# Fitting a minibinder to a glycerophosphodiester phosphodiesterase

How does a small protein hold a surface that mixes oily side chains, charged groups and strand edges in need of hydrogen bonds? Each calls for different chemistry, and a single chain must supply all of it. That is the problem posed by this site on a Bacillota protein of the glycerophosphodiester phosphodiesterase family. Nothing here is measured experimentally: all structures and binding effects are computational predictions.

Target sequence: MHLIYKGEYGLNKIPTLREYFELVKDKDIITNIELKTGVIEYIGIEEKVWQLIKEYNLEDKVIISSFNHFSIMRMKKIAPNLKYGLLSETWLIDAGKYVHELGIQCYHPLYRNLTEDIVKEIKQYGIEINTYTVNTKEDVKDMILKGIDIVIGNFPDMIKEVVKEY

Starting binder, 83 residues: MRKRGEVILNIAVGSKEELEAEDGYEFDDDDDPDEVYVSASSMARPGAPPPQPLSEESQAASAPAVFRALASPGVAPPVAIRL

Structure prediction before any mutation:
């Protein structure tokens, strides 16, 4: 049983994914779900997340991402028609080729790892680039000019303000 | 017209065991270990500026209850925005 003490520090129950889906199921909202997977080797979070997505008919309203690329490949085997993203904090040689050859649609790099040449190498494969964590107007403008598809940031009002200029 | 400026909600999920071990979350004894739990995204990393709460305009995209359910005092999850 979850006890929700909204606004009270230390008294809030940690919400379940089912409770999240109950809140969004009838809304026109897309959710990027980051899988936090360590070394879990049994029927894991991937299958449980997939079953909930199916139960709520949210297949077209989610993007599944993870720093653990094995979790993405495991989940892709289970649910091949979802949209997937590979998160990365490190500089990868030929990241576009890597993501493409895995059959994955999105790459989610740390924004500082993106040069014009790296973006070009990724975009040649038709891969969407969803970059994090973009917290200044100047960096949002830089991402727009580079053709980045999605920025993840802590200041959404600032980001929306910049996007309106373009 | 495409959905420029569209807000995409950004959450993370983990098992009770994973979130306790990796992120230091505290669960009650009767929290079901077989559930999938929602946590803050890794993109709100230590050392980044603290996230700012969404304005009411940004929250008007039909997600205010979701943000309240996910928020801790002084911390909001990062939000993805389509360029």

The binder pairs its first strand with target residues 30 to 36, its second with the stretch around target P15, and its third with target residues 149 to 153. Each candidate alters the working design, the best so far, and is compared with it. Changes always refer to binder residues.

## The second helix and the outer strands

The first candidate carries Q59F. In terms of predicted binding, it is neither a gain nor a loss. Neither glutamine nor phenylalanine keeps a steady contact from this loop position, while nearby binder S55 and S58 lose their hydrogen bonds to target D157. The ring finds no partner in this pose, and the starting design stays.

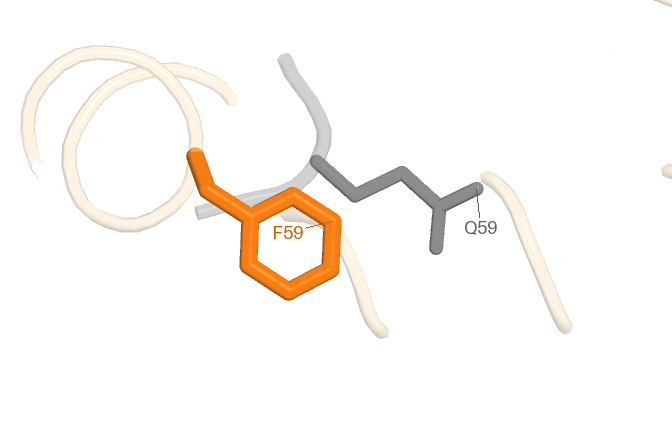
Q59F, with the old side chain gray and the new one orange; target residues, blue in these close-ups, are too distant to appear here. The close-ups each come from a single predicted structure, whose polar contacts are dashed; the text goes by what most predictions agree on, which may be fewer bonds.

P73A, in the second helix, is predicted to strengthen binding. The proline has no lasting contact, whereas alanine rests against target L11. Binder V66 also shifts from target L23 to V24 and I29, although binder D30 loses its salt bridge to target K13. Alanine restores a backbone NH and suits a helix, so it may let this segment settle better. P73A enters the working design.

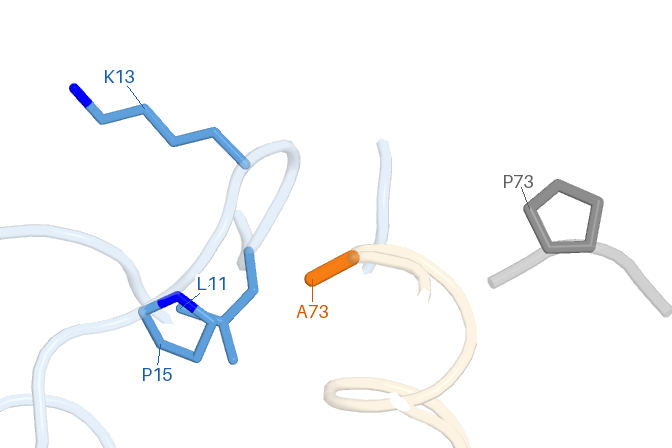
P73A, with the old binder laid onto the new pose, beside target L11, K13 and P15.

With E6L and R82M together, the modelled hold on the target is neither firmer nor looser. Position 6, in the first strand, only grazes target I30 with either side chain. In the third strand, methionine keeps the arginine's contact with target I150, but gives up both a salt bridge to target E128 and an unfavorable closeness to target K83. Those effects may cancel. Neither change is kept.

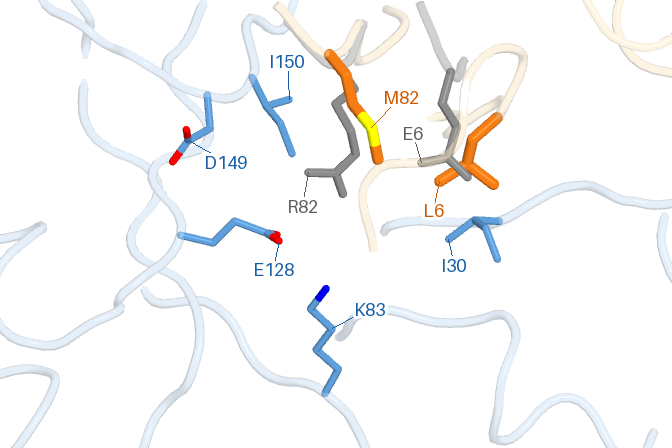
R82M and E6L, with target I30, K83, E128, D149 and I150.

Per the model, S72A probably leaves recognition of the target intact. This second-helix serine donates a hydrogen bond to the backbone of target L11; alanine cannot, and touches target G10 instead. The hydroxyl therefore seems dispensable, but removing it brings no benefit, and S72 stays.

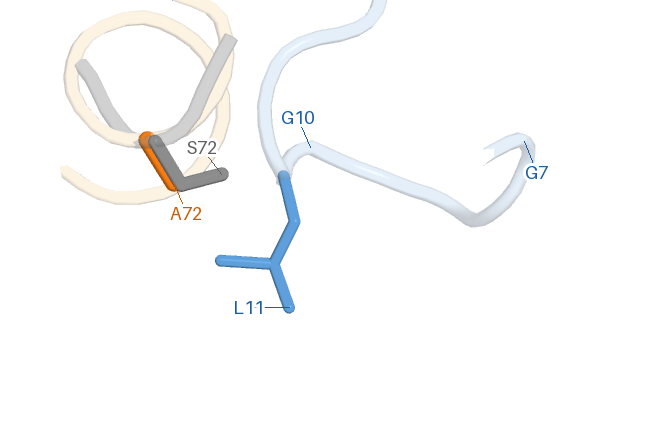
S72A near target G7, G10 and L11.

## The loops and their neighbors

The M43A variant, modelled with the target, is seemingly no different as a binder. The loop methionine lies against target L87, Y132 and I152. Alanine reaches only Y132, yet preserves the backbone hydrogen bond to target T133. Shrinking a hydrophobic contact often costs something, so this tolerance suggests that backbone placement matters more here than reach. M43 is retained.

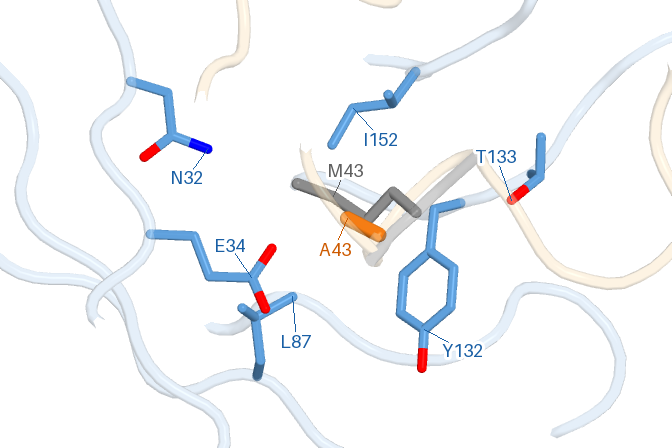
M43A among target L87, Y132, T133 and I152.

For predicted binding, D23E with S62D is an improvement over the working design. In the first helix, glutamate forms the same salt bridge to target K36 as aspartate. In the second, position 62 still lies against target K27, now placing a negative charge near that lysine. This could be favorable, but no new salt bridge appears, and the pair does not reveal which change helps. Both are carried forward.

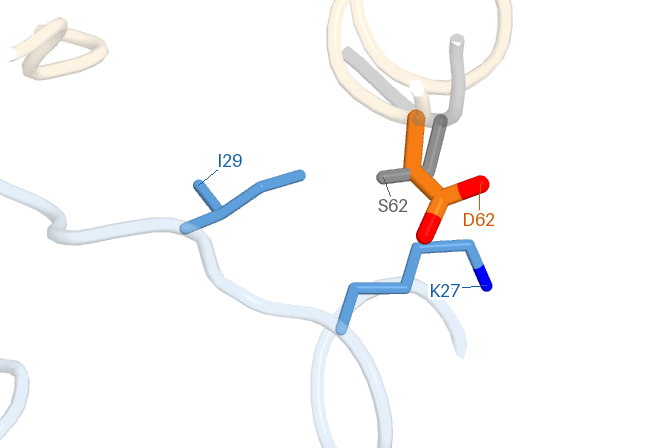
S62D beside target K27 and I29.

Q52L with L83P is expected to weaken binding. Loop position 52 keeps its backbone pairing with target N154 and its contact with F155. At the binder's C-terminus, L83 nestles among target M143, I144, I148 and V151 and pairs its backbone with D149. Proline, which has no amide hydrogen, loses that pairing and the M143 and I148 contacts, though it picks up target I150 and V163. A loosened strand end is the likelier cause, and the pair is dropped.

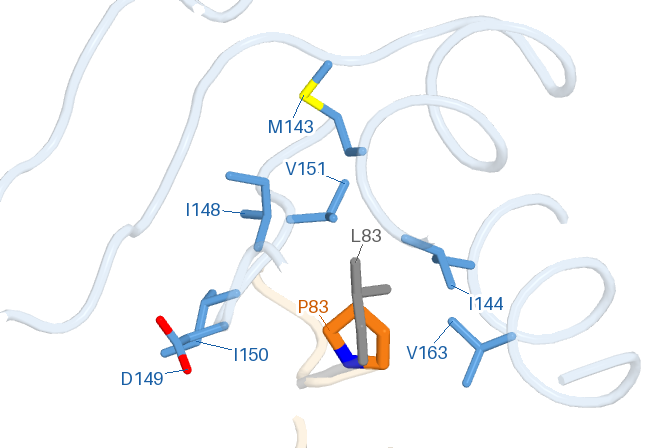
L83P with target M143, I144, I148, D149, V151 and V163.

## Along the paired strands

Judged against the working design, the variant with V38W and R45F has a looser predicted hold. V38, in the second strand, fits against target P15 and L17. Tryptophan keeps the backbone pairing with P15 but leaves L17 for target T16 and Y20, hydrogen bonding to the T16 backbone. In the loop, F45 trades the arginine's salt bridge with target E89 for contact with target L110. Either a poorly fitting ring or the missing charge could be responsible, and neither change is kept.

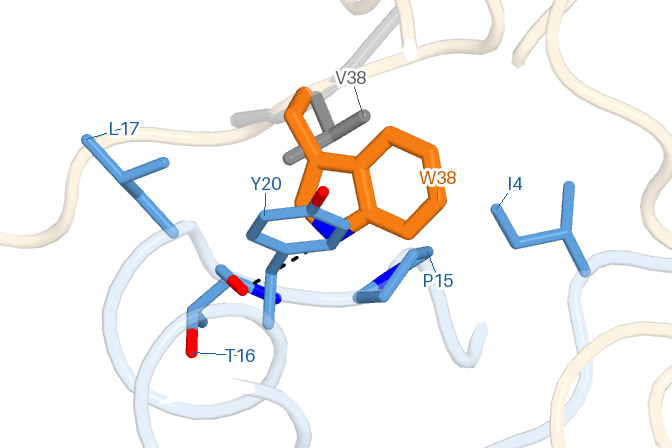
V38W with target P15, T16, L17 and Y20.

Y25L with I81V probably preserves recognition, according to the model. Leucine in the loop covers target I14, as tyrosine does. Valine in the third strand maintains the backbone pairing with target V151 and the contacts with I159 and K160. Both positions appear to accept a somewhat smaller hydrophobic group, but the working design stays as it is.

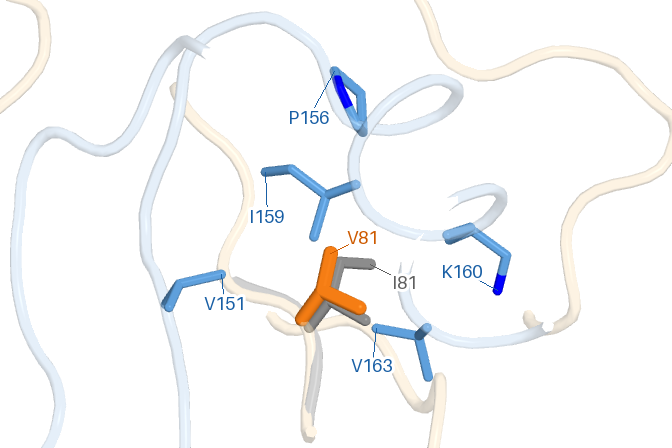
I81V near target V151, P156, I159, K160 and V163.

Modelled in the complex, the candidate with V36Y and D62N is seemingly a weaker binder. V36, just before the second strand, touches target L17 and K48. Tyrosine keeps the backbone pairing with L17, but its side chain leaves that leucine for target I45, where it also makes a backbone contact through a hydrogen bond. N62 still meets target K27 and adds I29, but has no charge to complement the lysine. Either difference could matter, and both changes are discarded.

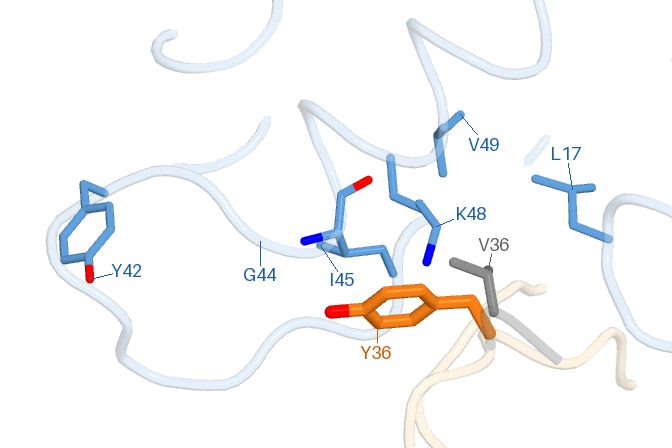
V36Y with target L17, I45, K48 and V49.

E17N with V38F is a step backward in predicted binding. In the first helix, position 17 goes from brushing target I40 to lying against target Y42. F38 behaves much like the earlier tryptophan, leaving target L17 for T16 and Y20. Neither ring is tested alone, but the repeated pattern suggests that this spot suits a compact side chain. The pair is set aside.

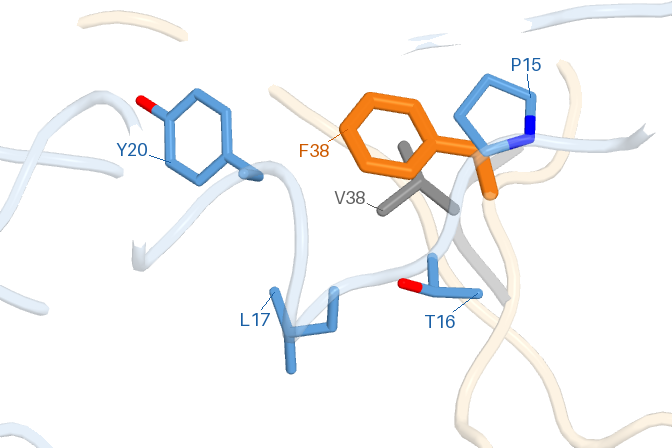
V38F with target P15, T16, L17 and Y20.

V13L with Y37F weakens computed binding. In the first strand, V13 sits against target L17, I33 and L35; leucine keeps the backbone pairing but exchanges L35 for target I45. In the second strand, F37 preserves the tyrosine's contacts with target I14 and T16. Suspicion falls more on leucine, which is longer and generally less suited to strands than valine, though the lost hydroxyl cannot be excluded. Neither is adopted.

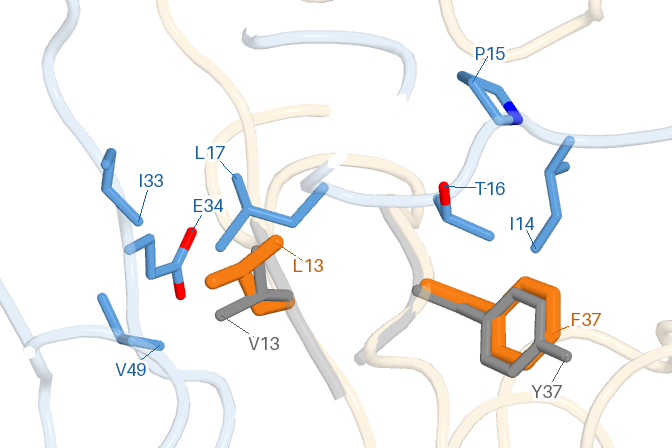
V13L and Y37F with target I14, T16, L17 and I33.

With I11S and M43F, the predicted hold is looser than the working design's. I11 fills a hydrophobic patch formed by target Y20, T31 and I33. The small, polar serine loses all of that packing and keeps only the strand's backbone hydrogen bonds. F43 touches the same target residues as methionine but loses the backbone hydrogen bond to T133, which alanine preserves. Both losses are plausible costs, and the candidate is dropped.

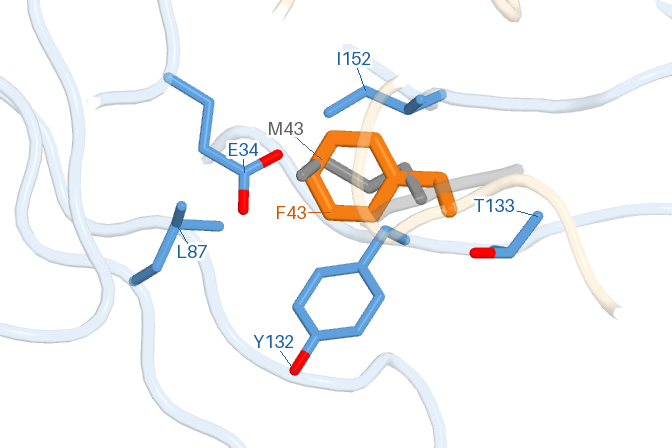
M43F among target L87, Y132, T133 and I152.

## Around the target's charged residues

Per the model, E23D with Q59F probably enhances recognition. Position 23 returns to aspartate and retains its salt bridge to target K36. Q59 only skims target K160, whereas phenylalanine now lies against target P156, D157 and K160, and binder S58 gains a backbone hydrogen bond to K160. Proline's ring and lysine's carbon chain are good partners for an aromatic face.

Q59F makes no steady contact in the first candidate, so the intervening P73A and S62D may have repositioned the loop. The ring is an appealing explanation, although it is not separated from E23D. Both changes enter the working design.

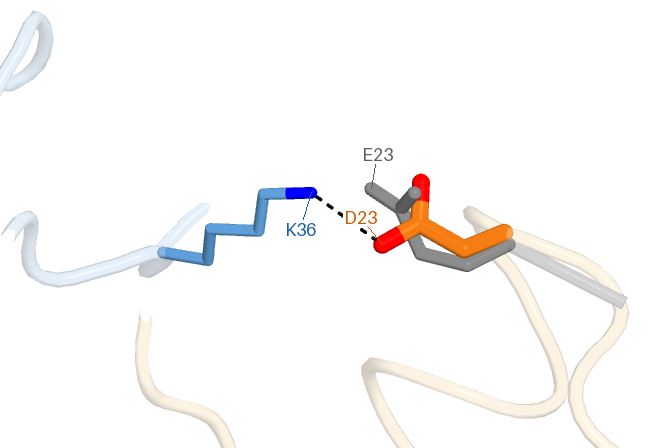
E23D beside target K36.

The variant with A12R and R45Y seems to bind no differently in the model. R12, in the first strand, touches target E34 and K36 just as alanine does, without forming a salt bridge. In the current pose, R45 rests on target T133 near the like-charged target R112. Tyrosine removes that repulsion but makes only glancing contact with T133 and N135. Relief and loss may balance, and the working design is unchanged.

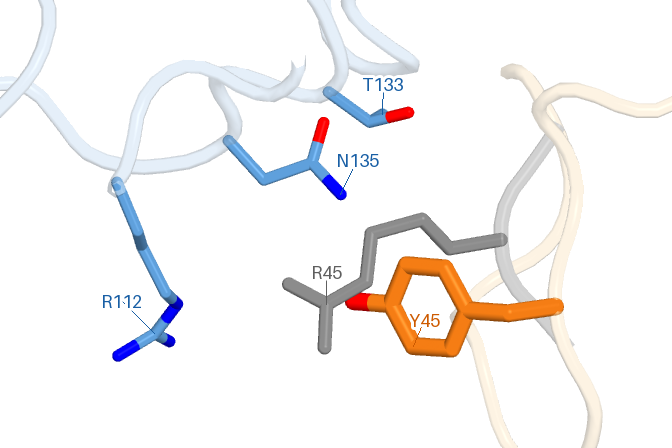
R45Y near target R112, T133 and N135.

In terms of predicted binding, Y37L with F59Y is a step backward. L37 keeps target T16 but no longer reaches I14. Y59 retains the phenylalanine's contacts and adds a hydrogen bond to the backbone of target P156. The uncovered I14 may explain the decline, although burying a hydroxyl also costs interactions with water. Neither change is kept.

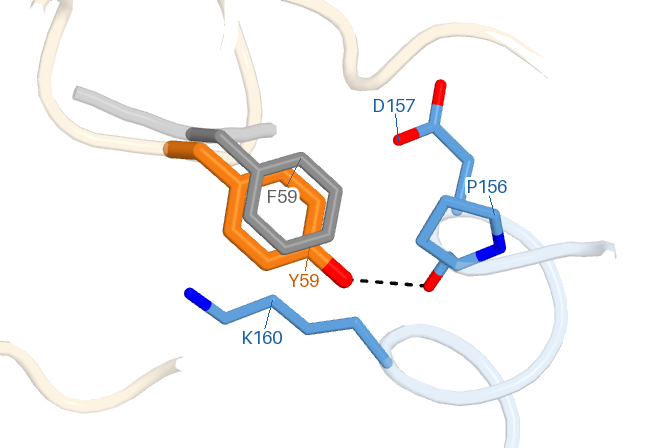
F59Y with target P156, D157 and K160.

## The resulting design

The best design overall differs from the start by Q59F, S62D and P73A, with position 23 back at aspartate. It is predicted to bind far better than the starting design, and its interface is modelled with confidence.

Final sequence: MRKRGEVILNIAVGSKEELEAEDGYEFDDDDDPDEVYVSASSMARPGAPPPQPLSEESFAADAPAVFRALASAGVAPPVAIRL

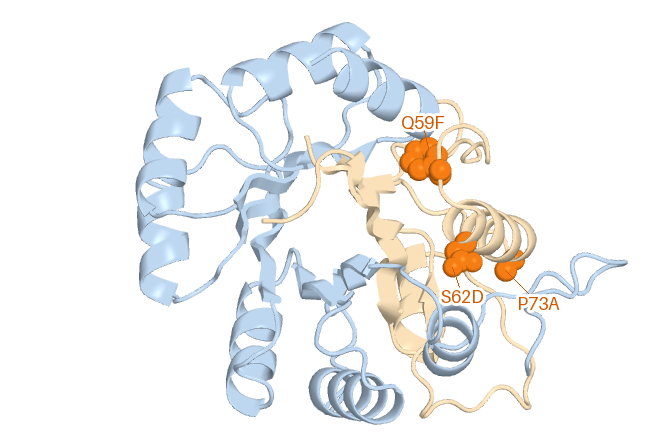
The whole final complex, with the target pale blue, the binder pale orange and side chains that differ from the start as orange spheres.

## What this target asks of a binder

The predictions favor intact strand pairing supported by closely fitted aliphatic side chains. Binder I11 covers target Y20, T31 and I33; V13, V36 and V38 gather around target L17; and L83 ties down the third strand beside target M143 and I148. They also favor keeping an aromatic residue at 37 over target I14. Serine at 11, leucine at 13 or 37, rings at 36 or 38 and proline at 83 are best avoided, with the caveat that each appears only alongside another change.

Around that core, the predictions favor alanine at 73, an acidic residue at 62 near target K27, an acid at 23 for target K36, and phenylalanine at 59 against target P156 and K160 once the loop lies within reach. Positions 25, 72 and 81 appear to tolerate smaller side chains, as does 43 while its backbone still meets target T133. Extra bulk or an extra hydrogen bond is not enough in these models, particularly when it displaces snug hydrophobic packing.